The target is a hydroxyisourate hydrolase from Hyphomicrobiales, and the binder is a 77-residue minibinder.

Target sequence: MPGISIHAVDIGRGAAAKGLRVRVDRIGDETSTFVADGLVGANGLVNAAALGGVMPSGVYEATFYIGEYLAAGGTTPTFLDIVPFRFAINDPESHCHLPFKFTPYGFSCFRGAE

Starting binder: MKKITFEEAKRIMYEIAEKLKKKFELEQEFESEFENVEGEEKAMLISFYNKKEKEYVDLIFDYKDGKAKLTLYIYKV

Predicted complex (target, then binder):
Amino acid sequence: MPGISIHAVDIGRGAAAKGLRVRVDRIGDETSTFVADGLVGANGLVNAAALGGVMPSGVYEATFYIGEYLAAGGTTPTFLDIVPFRFAINDPESHCHLPFKFTPYGFSCFRGAE
Amino acid sequence: MKKITFEEAKRIMYEIAEKLKKKFELEQEFESEFENVEGEEKAMLISFYNKKEKEYVDLIFDYKDGKAKLTLYIYKV
């Protein structure tokens, strides 16, 4: 099953980070190519149909817009603003799952199972 | 008093995590510690994957003012 899935958890609220904006680009030698841009839904997954397509081998970068998410939820961002996470896809036939879990002051992002 | 230290709360969380891991045959994928509120509140996360149910199990621990709160957040991929 190809594609990228991104699930976001707001640790401080203990819930899906509904409304968090995430952008994915493919990184090239001189330029980057847009892949997808979407909001995290109620189920915690980024809602972007382009992420479900086959992803050629290469380097990608997910950008998490934590600052605007916090501000929209009434929390003034004082530390995290935008978090880029650069990763590689080496097997386009495999699914790449990225859990993203954060507070206003820290995050984890890693290659998850499935 | 019923207040506990952060270290005592962490010890309790690890005991709970180990019991959950064994009982449900979970695989731990990640563990991290954060501030929730600068200098006042801390959070800890242990993320497990349940292969049998194909779901993540997040054990979330919030510590504030001598008290700990545990949240279990489970989601499918």

Every structure and every binding outcome described here comes from computation; nothing has been measured in a laboratory.

Problem: The starting design is the first baseline. What happens if four of its side chains change at once: E35A on strand 1, Y49F on strand 2, Y73F on strand 4 and V77F in the loop at the chain's end?

Solution: This mutant ranks level with the baseline, which stays as it was. In the baseline, binder E35 makes a backbone hydrogen bond to the target's T103 and packs against Y105; A35 loses that bond and has only slight contact with Y105. F49 keeps A113 but gives up E114. F73 still covers H7 and V9, moving from A15 to A16, while F77 adds H95, A113 and E114 to the old contact with H97. Elsewhere, E29 loses its hydrogen bond to the backbone of A113. Gains and losses seem to offset each other, and the bundle cannot say which change did what.

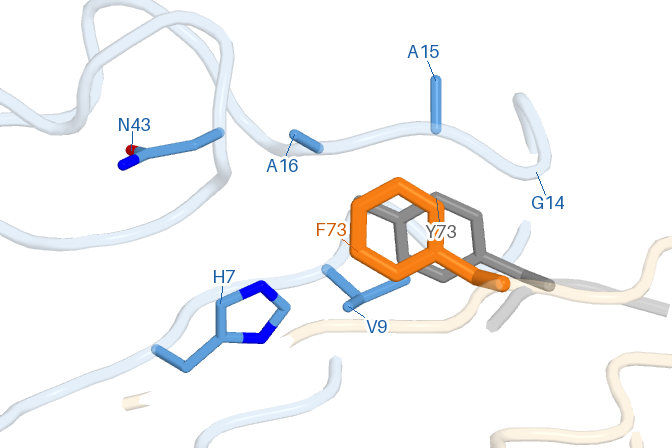
Y73F near target residues H7, V9, G14, A15, A16 and N43, with the old side chain gray, the new one orange and the target blue. Here and below, any dashes link polar atoms that lie close in one sampled model; some don't hold up in repeat predictions, and the text doesn't count them.

Problem: Can the sheet take more polar side chains and one larger ring? This mutant carries Y49W, Y56Q, I60K and Y75R, on strands 2, 3, 3 and 4.

Solution: It scores below the baseline, so none of the changes is kept. The old side chains do varied work: Y49 packs on A113 and E114, Y56 packs on H97 and hydrogen-bonds to the backbone of A113, and Y75 packs on H7 and hydrogen-bonds to K101. I60 only grazes V9, I11 and G14. The model does not settle on a reliable placement for the mutant, so its new contacts cannot be read. One plausible factor is charge: R75 would put a positive side chain where Y75 met the positively charged K101.

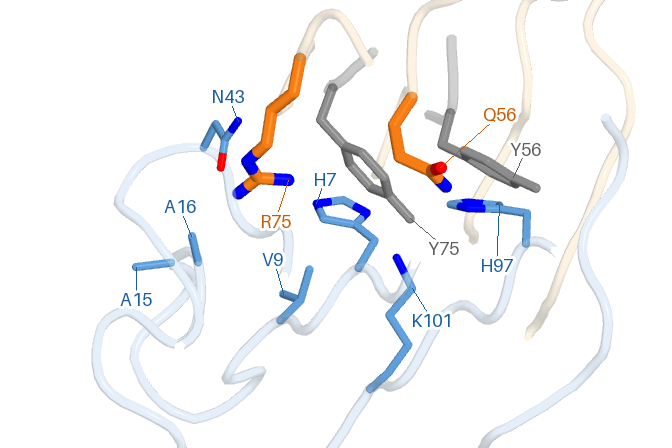
Y75R and Y56Q near target residues H7, V9, A15, A16, N43, H97 and K101.

Problem: What if the replacements are mostly greasy instead? Here the changes are E29N on strand 1, Y56I and I60V on strand 3, and Y75L on strand 4.

Solution: Computed binding goes down, and the baseline stands. E29 had packed on G112 and A113 and hydrogen-bonded to the backbone of A113, with Y56 bonding to that same backbone. Y75 had paired a contact on H7 with a hydrogen bond to K101. Again the mutant has no trustworthy pose. Isoleucine and leucine lack the hydroxyl of tyrosine, so the loss of polar contacts at 56 and 75 may contribute, though the four changes are not separated.

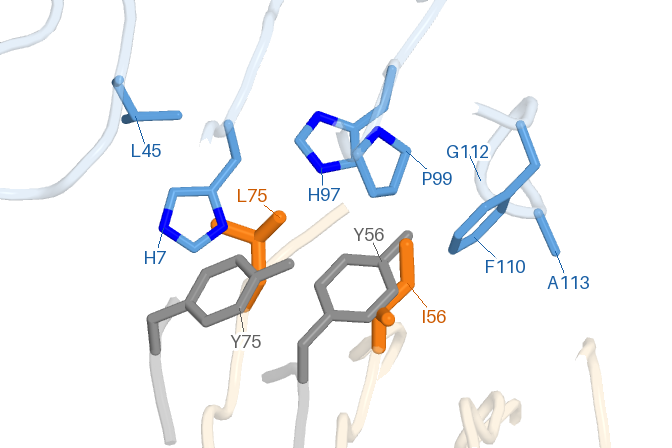
Y75L and Y56I near target residues H7, L45, H97, P99, F110, G112 and A113.

Problem: T71 sits on strand 4. Does trimming it by one methyl group, T71S, matter?

Solution: Hardly at all: the mutant is predicted to bind about as well as the baseline, and T71 stays. T71 only brushes the target's G14, and S71 has no steady contact. Other contacts shift, with Y75 gaining a hydrogen bond to H97 while S47 loses one to K101. A small change at a lightly used position would be expected to have a small effect.

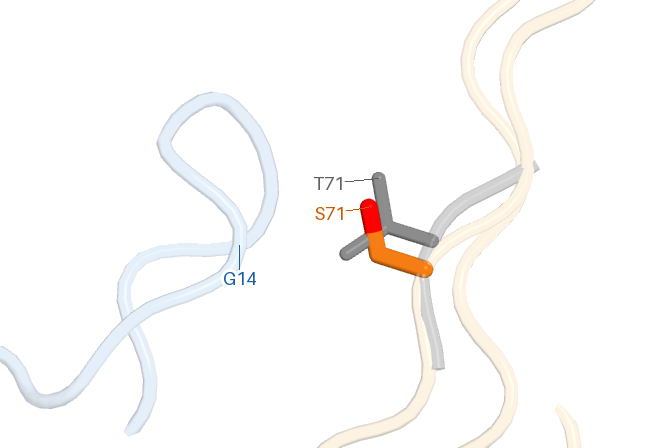
T71S near target residue G14.

Problem: On strand 2, L45 faces the target. Is the slightly shorter, branched valine of L45V a better fit?

Solution: This mutant ranks higher, and V45 joins the baseline. Both side chains pack on the target's I11 and K101, so the direct contacts do not explain the gain. Around them, Y56 adds packing on A113 and Y75 gains a hydrogen bond to H97, while S47 loses its bond to K101 and D58 loses packing there. The smaller side chain may simply fit more comfortably, keeping a hydrophobic contact with less bulk.

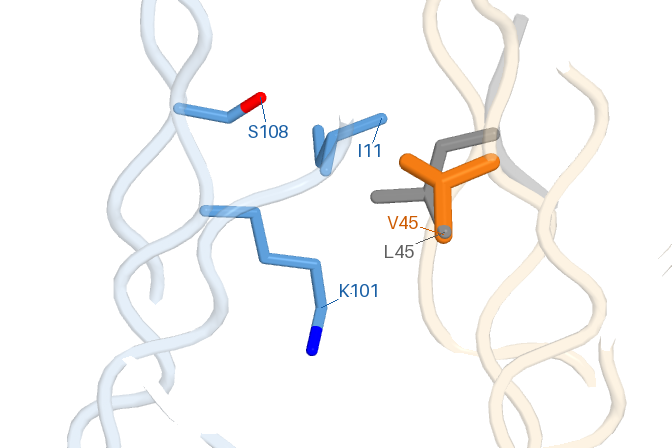
L45V near target residues I11, K101 and S108.

Problem: With V45 in place, how do four changes toward smaller or less charged side chains fare: F34L and E35S on strand 1, E38N in the following loop, and Y49F on strand 2?

Solution: The mutant scores below the baseline and is dropped. F34 had packed on I11, T103, G106 and F107; L34 keeps G106 and F107 and picks up Y105, but loses I11 and T103. S35 no longer makes the backbone hydrogen bond to T103, N38 loses steady contact with Y105, and F49 gives up both E114 contacts, including a hydrogen bond to its backbone. Leucine has no aromatic ring, which may weaken the hold on this patch, but the blame is shared among four changes.

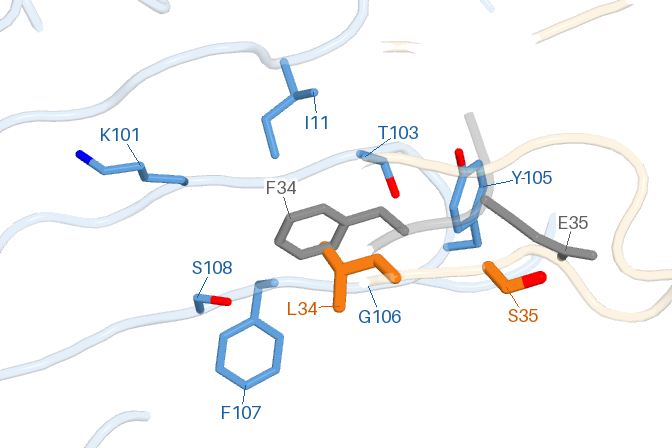
F34L and E35S near target residues I11, K101, T103, Y105, G106, F107 and S108.

Problem: V37 lies in the loop after strand 1. Does a polar side chain of similar size, V37T, help there?

Solution: Predicted binding is essentially unchanged, and V37 remains. Both residues only skim the target's Y105. Y73 gains a hydrogen bond to H7 and D58 regains packing on K101, but I60 loses I11. With so little contact at 37 before or after, the swap has little to act on.

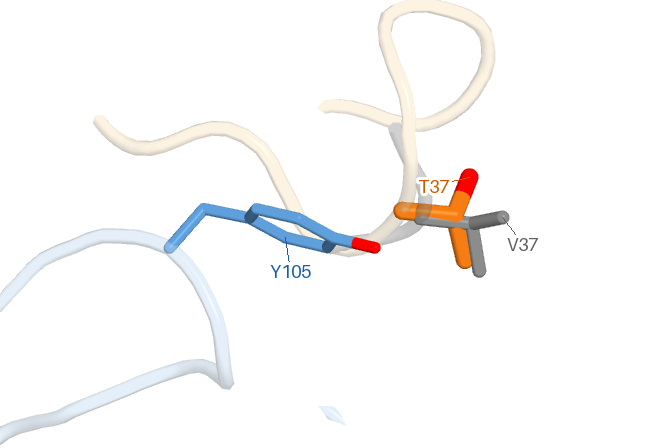
V37T near target residue Y105.

Problem: What happens when the cluster near the target's chain end is rebuilt with E29L and S32N on strand 1, Y49S on strand 2 and Y56L on strand 3?

Solution: Computed binding falls a long way, and the baseline is retained. There, E29 packs on F110, G112 and A113 and hydrogen-bonds to the backbone of A113. Y56 bonds to that backbone too, and Y49 bonds to the backbone of E114. The mutant yields no dependable pose. Removing three side chains that all hydrogen-bond in one region, two of them aromatic, is a likely contributor, though no single change can be singled out.

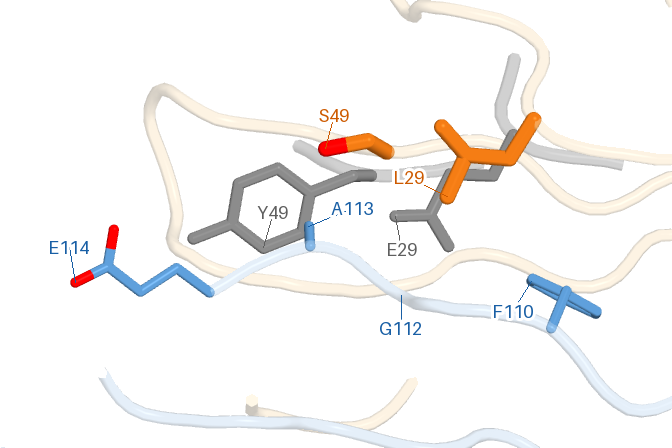
E29L and Y49S near target residues F110, G112, A113 and E114.

Problem: Could different shapes on strand 1 do better? This mutant combines S32H, F34M and E35W with Y56V on strand 3.

Solution: It ranks lower, and the baseline holds. Some contacts improve: H32 hydrogen-bonds to S108, and W35 keeps the backbone bond to T103 while packing on Y105. Others fade. M34 retains T103 and G106 but loses I11 and F107, and V56 gives up H97 and A113 for a light touch on K101. Valine cannot replace the hydrogen bond Y56 made to the backbone of A113, which may outweigh the gains.

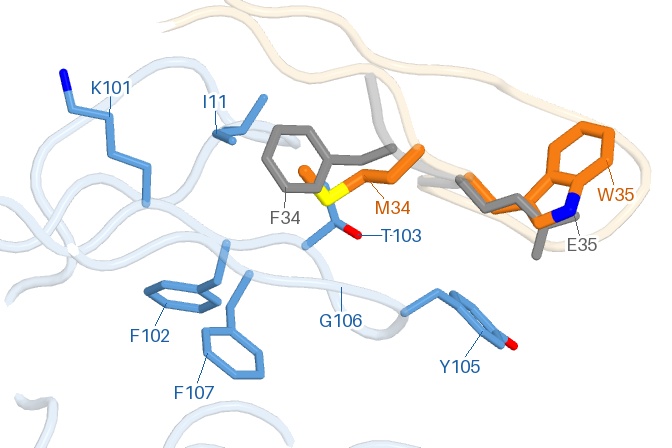
F34M and E35W near target residues I11, K101, F102, T103, Y105, G106 and F107.

Problem: F30, on strand 1, is a large hydrophobic side chain. What does the smaller, polar asparagine of F30N do in its place?

Solution: The change is predicted to boost binding, and N30 enters the baseline beside V45. F30 packs on the target's S108 and F110; N30 keeps only F110. D58 regains packing on K101, but the contact list does not really account for the gain. It does suggest that a large aromatic is not needed at this spot.

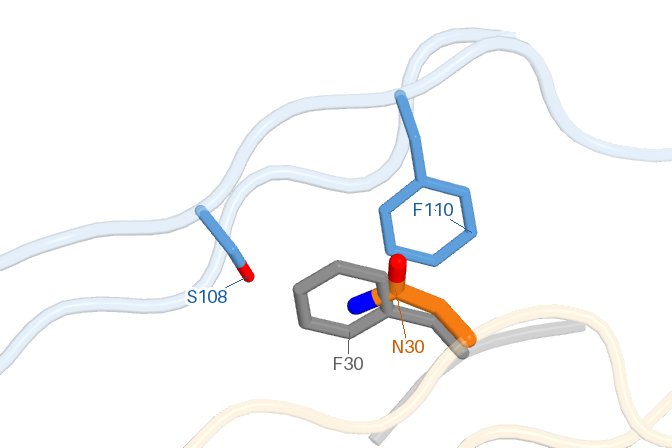
F30N near target residues S108 and F110.

Problem: Now consider two added aromatics and a lost acid: E29Y and S32W on strand 1, with D58H on strand 3. Does the interface accept them?

Solution: The mutant lands far below the baseline and is set aside. E29 was bonded to the backbone of A113, S32 was hydrogen-bonded to S108, and D58 formed a salt bridge with K101. No reliable pose emerges with the new side chains. Histidine lacks aspartate's negative charge, so losing the partner for K101 may be part of the cost; the two bulky residues could matter as well.

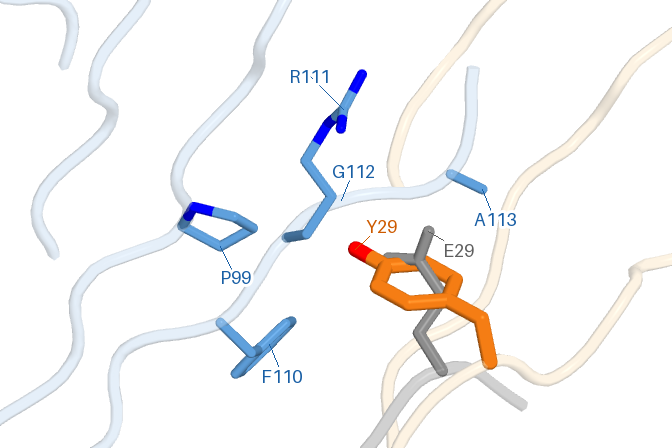
E29Y near target residues P99, F110, R111, G112 and A113.

Problem: E29L returns in new company: V37P and E38K in the loop, and D62I on strand 3. How does this combination fare?

Solution: It scores above the baseline, and all four changes are carried forward. L29 keeps F110 but loses G112, A113 and the hydrogen bond, so its own contacts shrink. P37 now packs on Y105, where V37 had no steady contact, and K38 has none, like E38 before it. I62 packs on I11, where D62 had only slight contact. Placing a hydrophobic side chain against I11 is a sensible candidate for the gain, but the four effects are not separated.

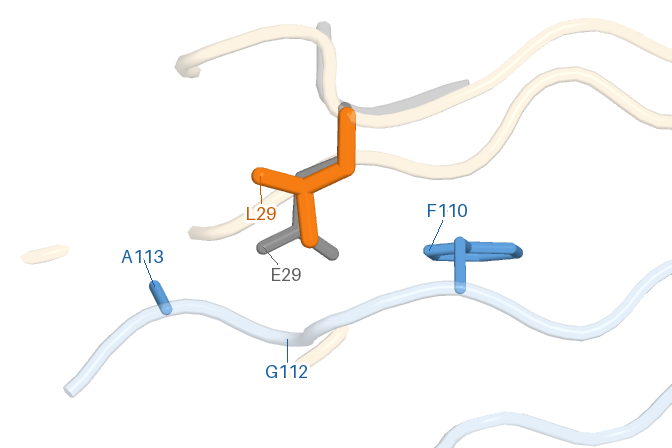
E29L near target residues F110, G112 and A113.

Problem: Back at position 71, what does a fully hydrophobic side chain, T71V, bring to the updated baseline?

Solution: No clear change in predicted binding, so T71 stays. V71 packs on G14, which T71 only brushed, but I62 loses its packing on I11. The local gain and the loss nearby may cancel out.

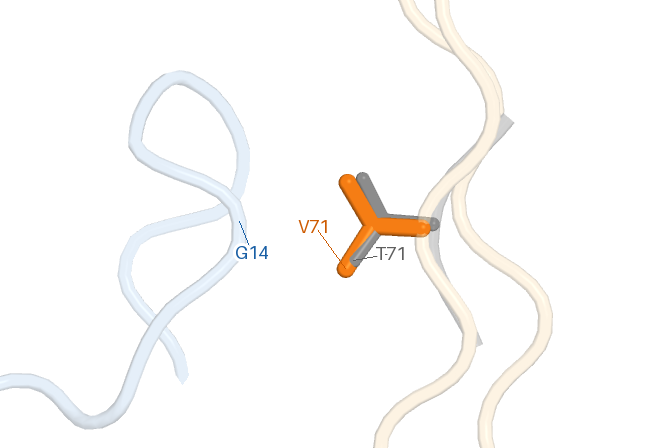
T71V near target residue G14.

Problem: Does T71V behave differently alongside M1G at the start of the chain and E35Q on strand 1?

Solution: This mutant is predicted to boost binding, and all three changes join the baseline. V71 again packs on G14 and I62 again loses I11. Y73 gains packing on V9 and a hydrogen bond to the backbone of N43, while giving up A15. G1 touches nothing steadily, and Q35 skims Y105 just as E35 did. Since T71V alone made no clear difference, the gain needs M1G, E35Q or the combination; the contacts do not reveal which.

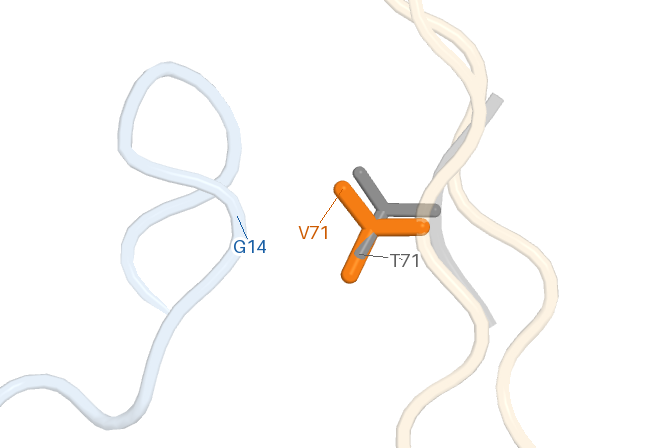
T71V, in the mutant with M1G and E35Q, near target residue G14.

Problem: Y75 on strand 4 sits among the target's histidines. Can another aromatic ring, in Y75H, take over?

Solution: Computed binding goes down, and Y75 is kept. H75 still packs on H7 and hydrogen-bonds to H97, and even adds a bond to H7. Y73, however, loses its hydrogen bond to the backbone of N43. This is a single change, so the loss belongs to it: keeping the polar contacts is not enough, perhaps because histidine is a smaller, more polar ring.

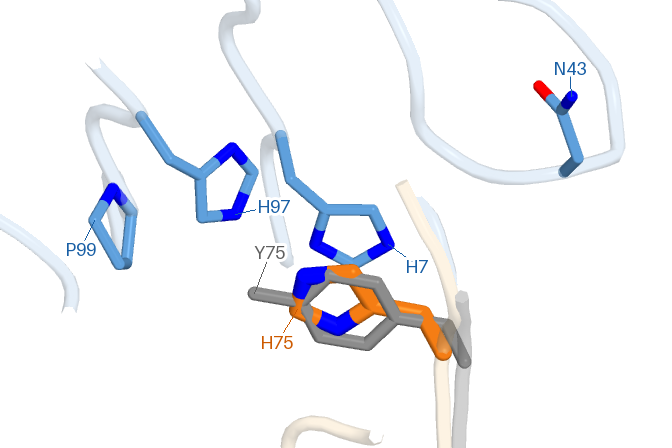
Y75H near target residues H7, N43, H97 and P99.

Problem: What if L29E restores the original acid while Y73H, Y75E and V77I alter strand 4 and the end of the chain?

Solution: The mutant ranks far lower, and the baseline is unchanged. E29 does recover A113 and the hydrogen bond to its backbone. But H73 loses V9 and the bond to the backbone of N43, E75 loses H97 while bonding to H7, and I77 keeps H97 but drops H95. Replacing two tyrosines with more polar side chains probably costs more than E29 returns, though the bundle leaves the shares unknown.

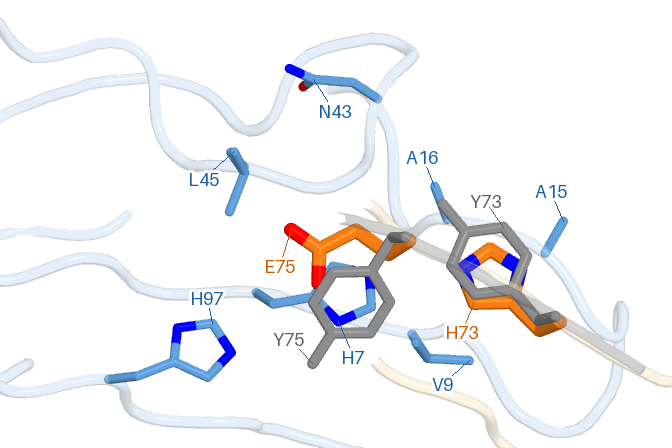
Y73H and Y75E near target residues H7, V9, A15, A16, N43, L45 and H97.

The best design overall is therefore the one with M1G, E29L, F30N, E35Q, V37P, E38K, L45V, D62I and T71V. It ranks far above the start, with a confident predicted interface.

Final binder: GKKITFEEAKRIMYEIAEKLKKKFELEQLNESEFQNPKGEEKAMVISFYNKKEKEYVDLIFIYKDGKAKLVLYIYKV

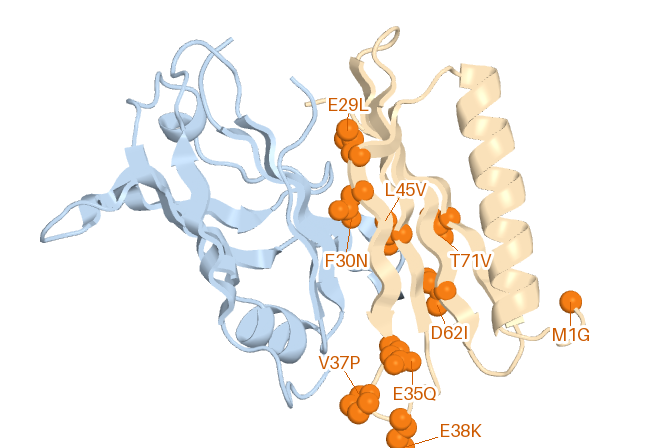
The whole final complex, with the target pale blue, the binder pale orange and the side chains that differ from the start shown as orange spheres.

For this target, the predictions favor a binder sheet that keeps its aromatic side chains and fine-tunes around them. Y75 has the clearest support: histidine alone lowers the ranking, and arginine, leucine and glutamate all appear in losing mutants. It packs on H7 and hydrogen-bonds to H97. Y73 works beside it on H7, V9 and N43; phenylalanine was tolerated in one level bundle, while histidine was part of a large loss. Y56 reaches H97, G112 and the backbone of A113, and every replacement tried came in a losing bundle. F34 covers I11, T103, G106 and F107, and leucine and methionine likewise appear only in losing company.

Near I11, a modest hydrophobic side chain is favored: V45 is a gain on its own, and I62 belongs to a winning set. N30 also wins alone, so the F110 edge does not demand a large aromatic. An acid at 58 suits the positive charge of K101, although its loss was tested only among other changes. Position 29 depends on context: leucine appears in both a winning and a losing bundle, and regaining glutamate's hydrogen bond did not rescue its mutant.

Position 71 is forgiving, and threonine at 37 makes no clear difference. What the predictions advise against is replacing several tyrosines at once, or judging a change by its contact count alone.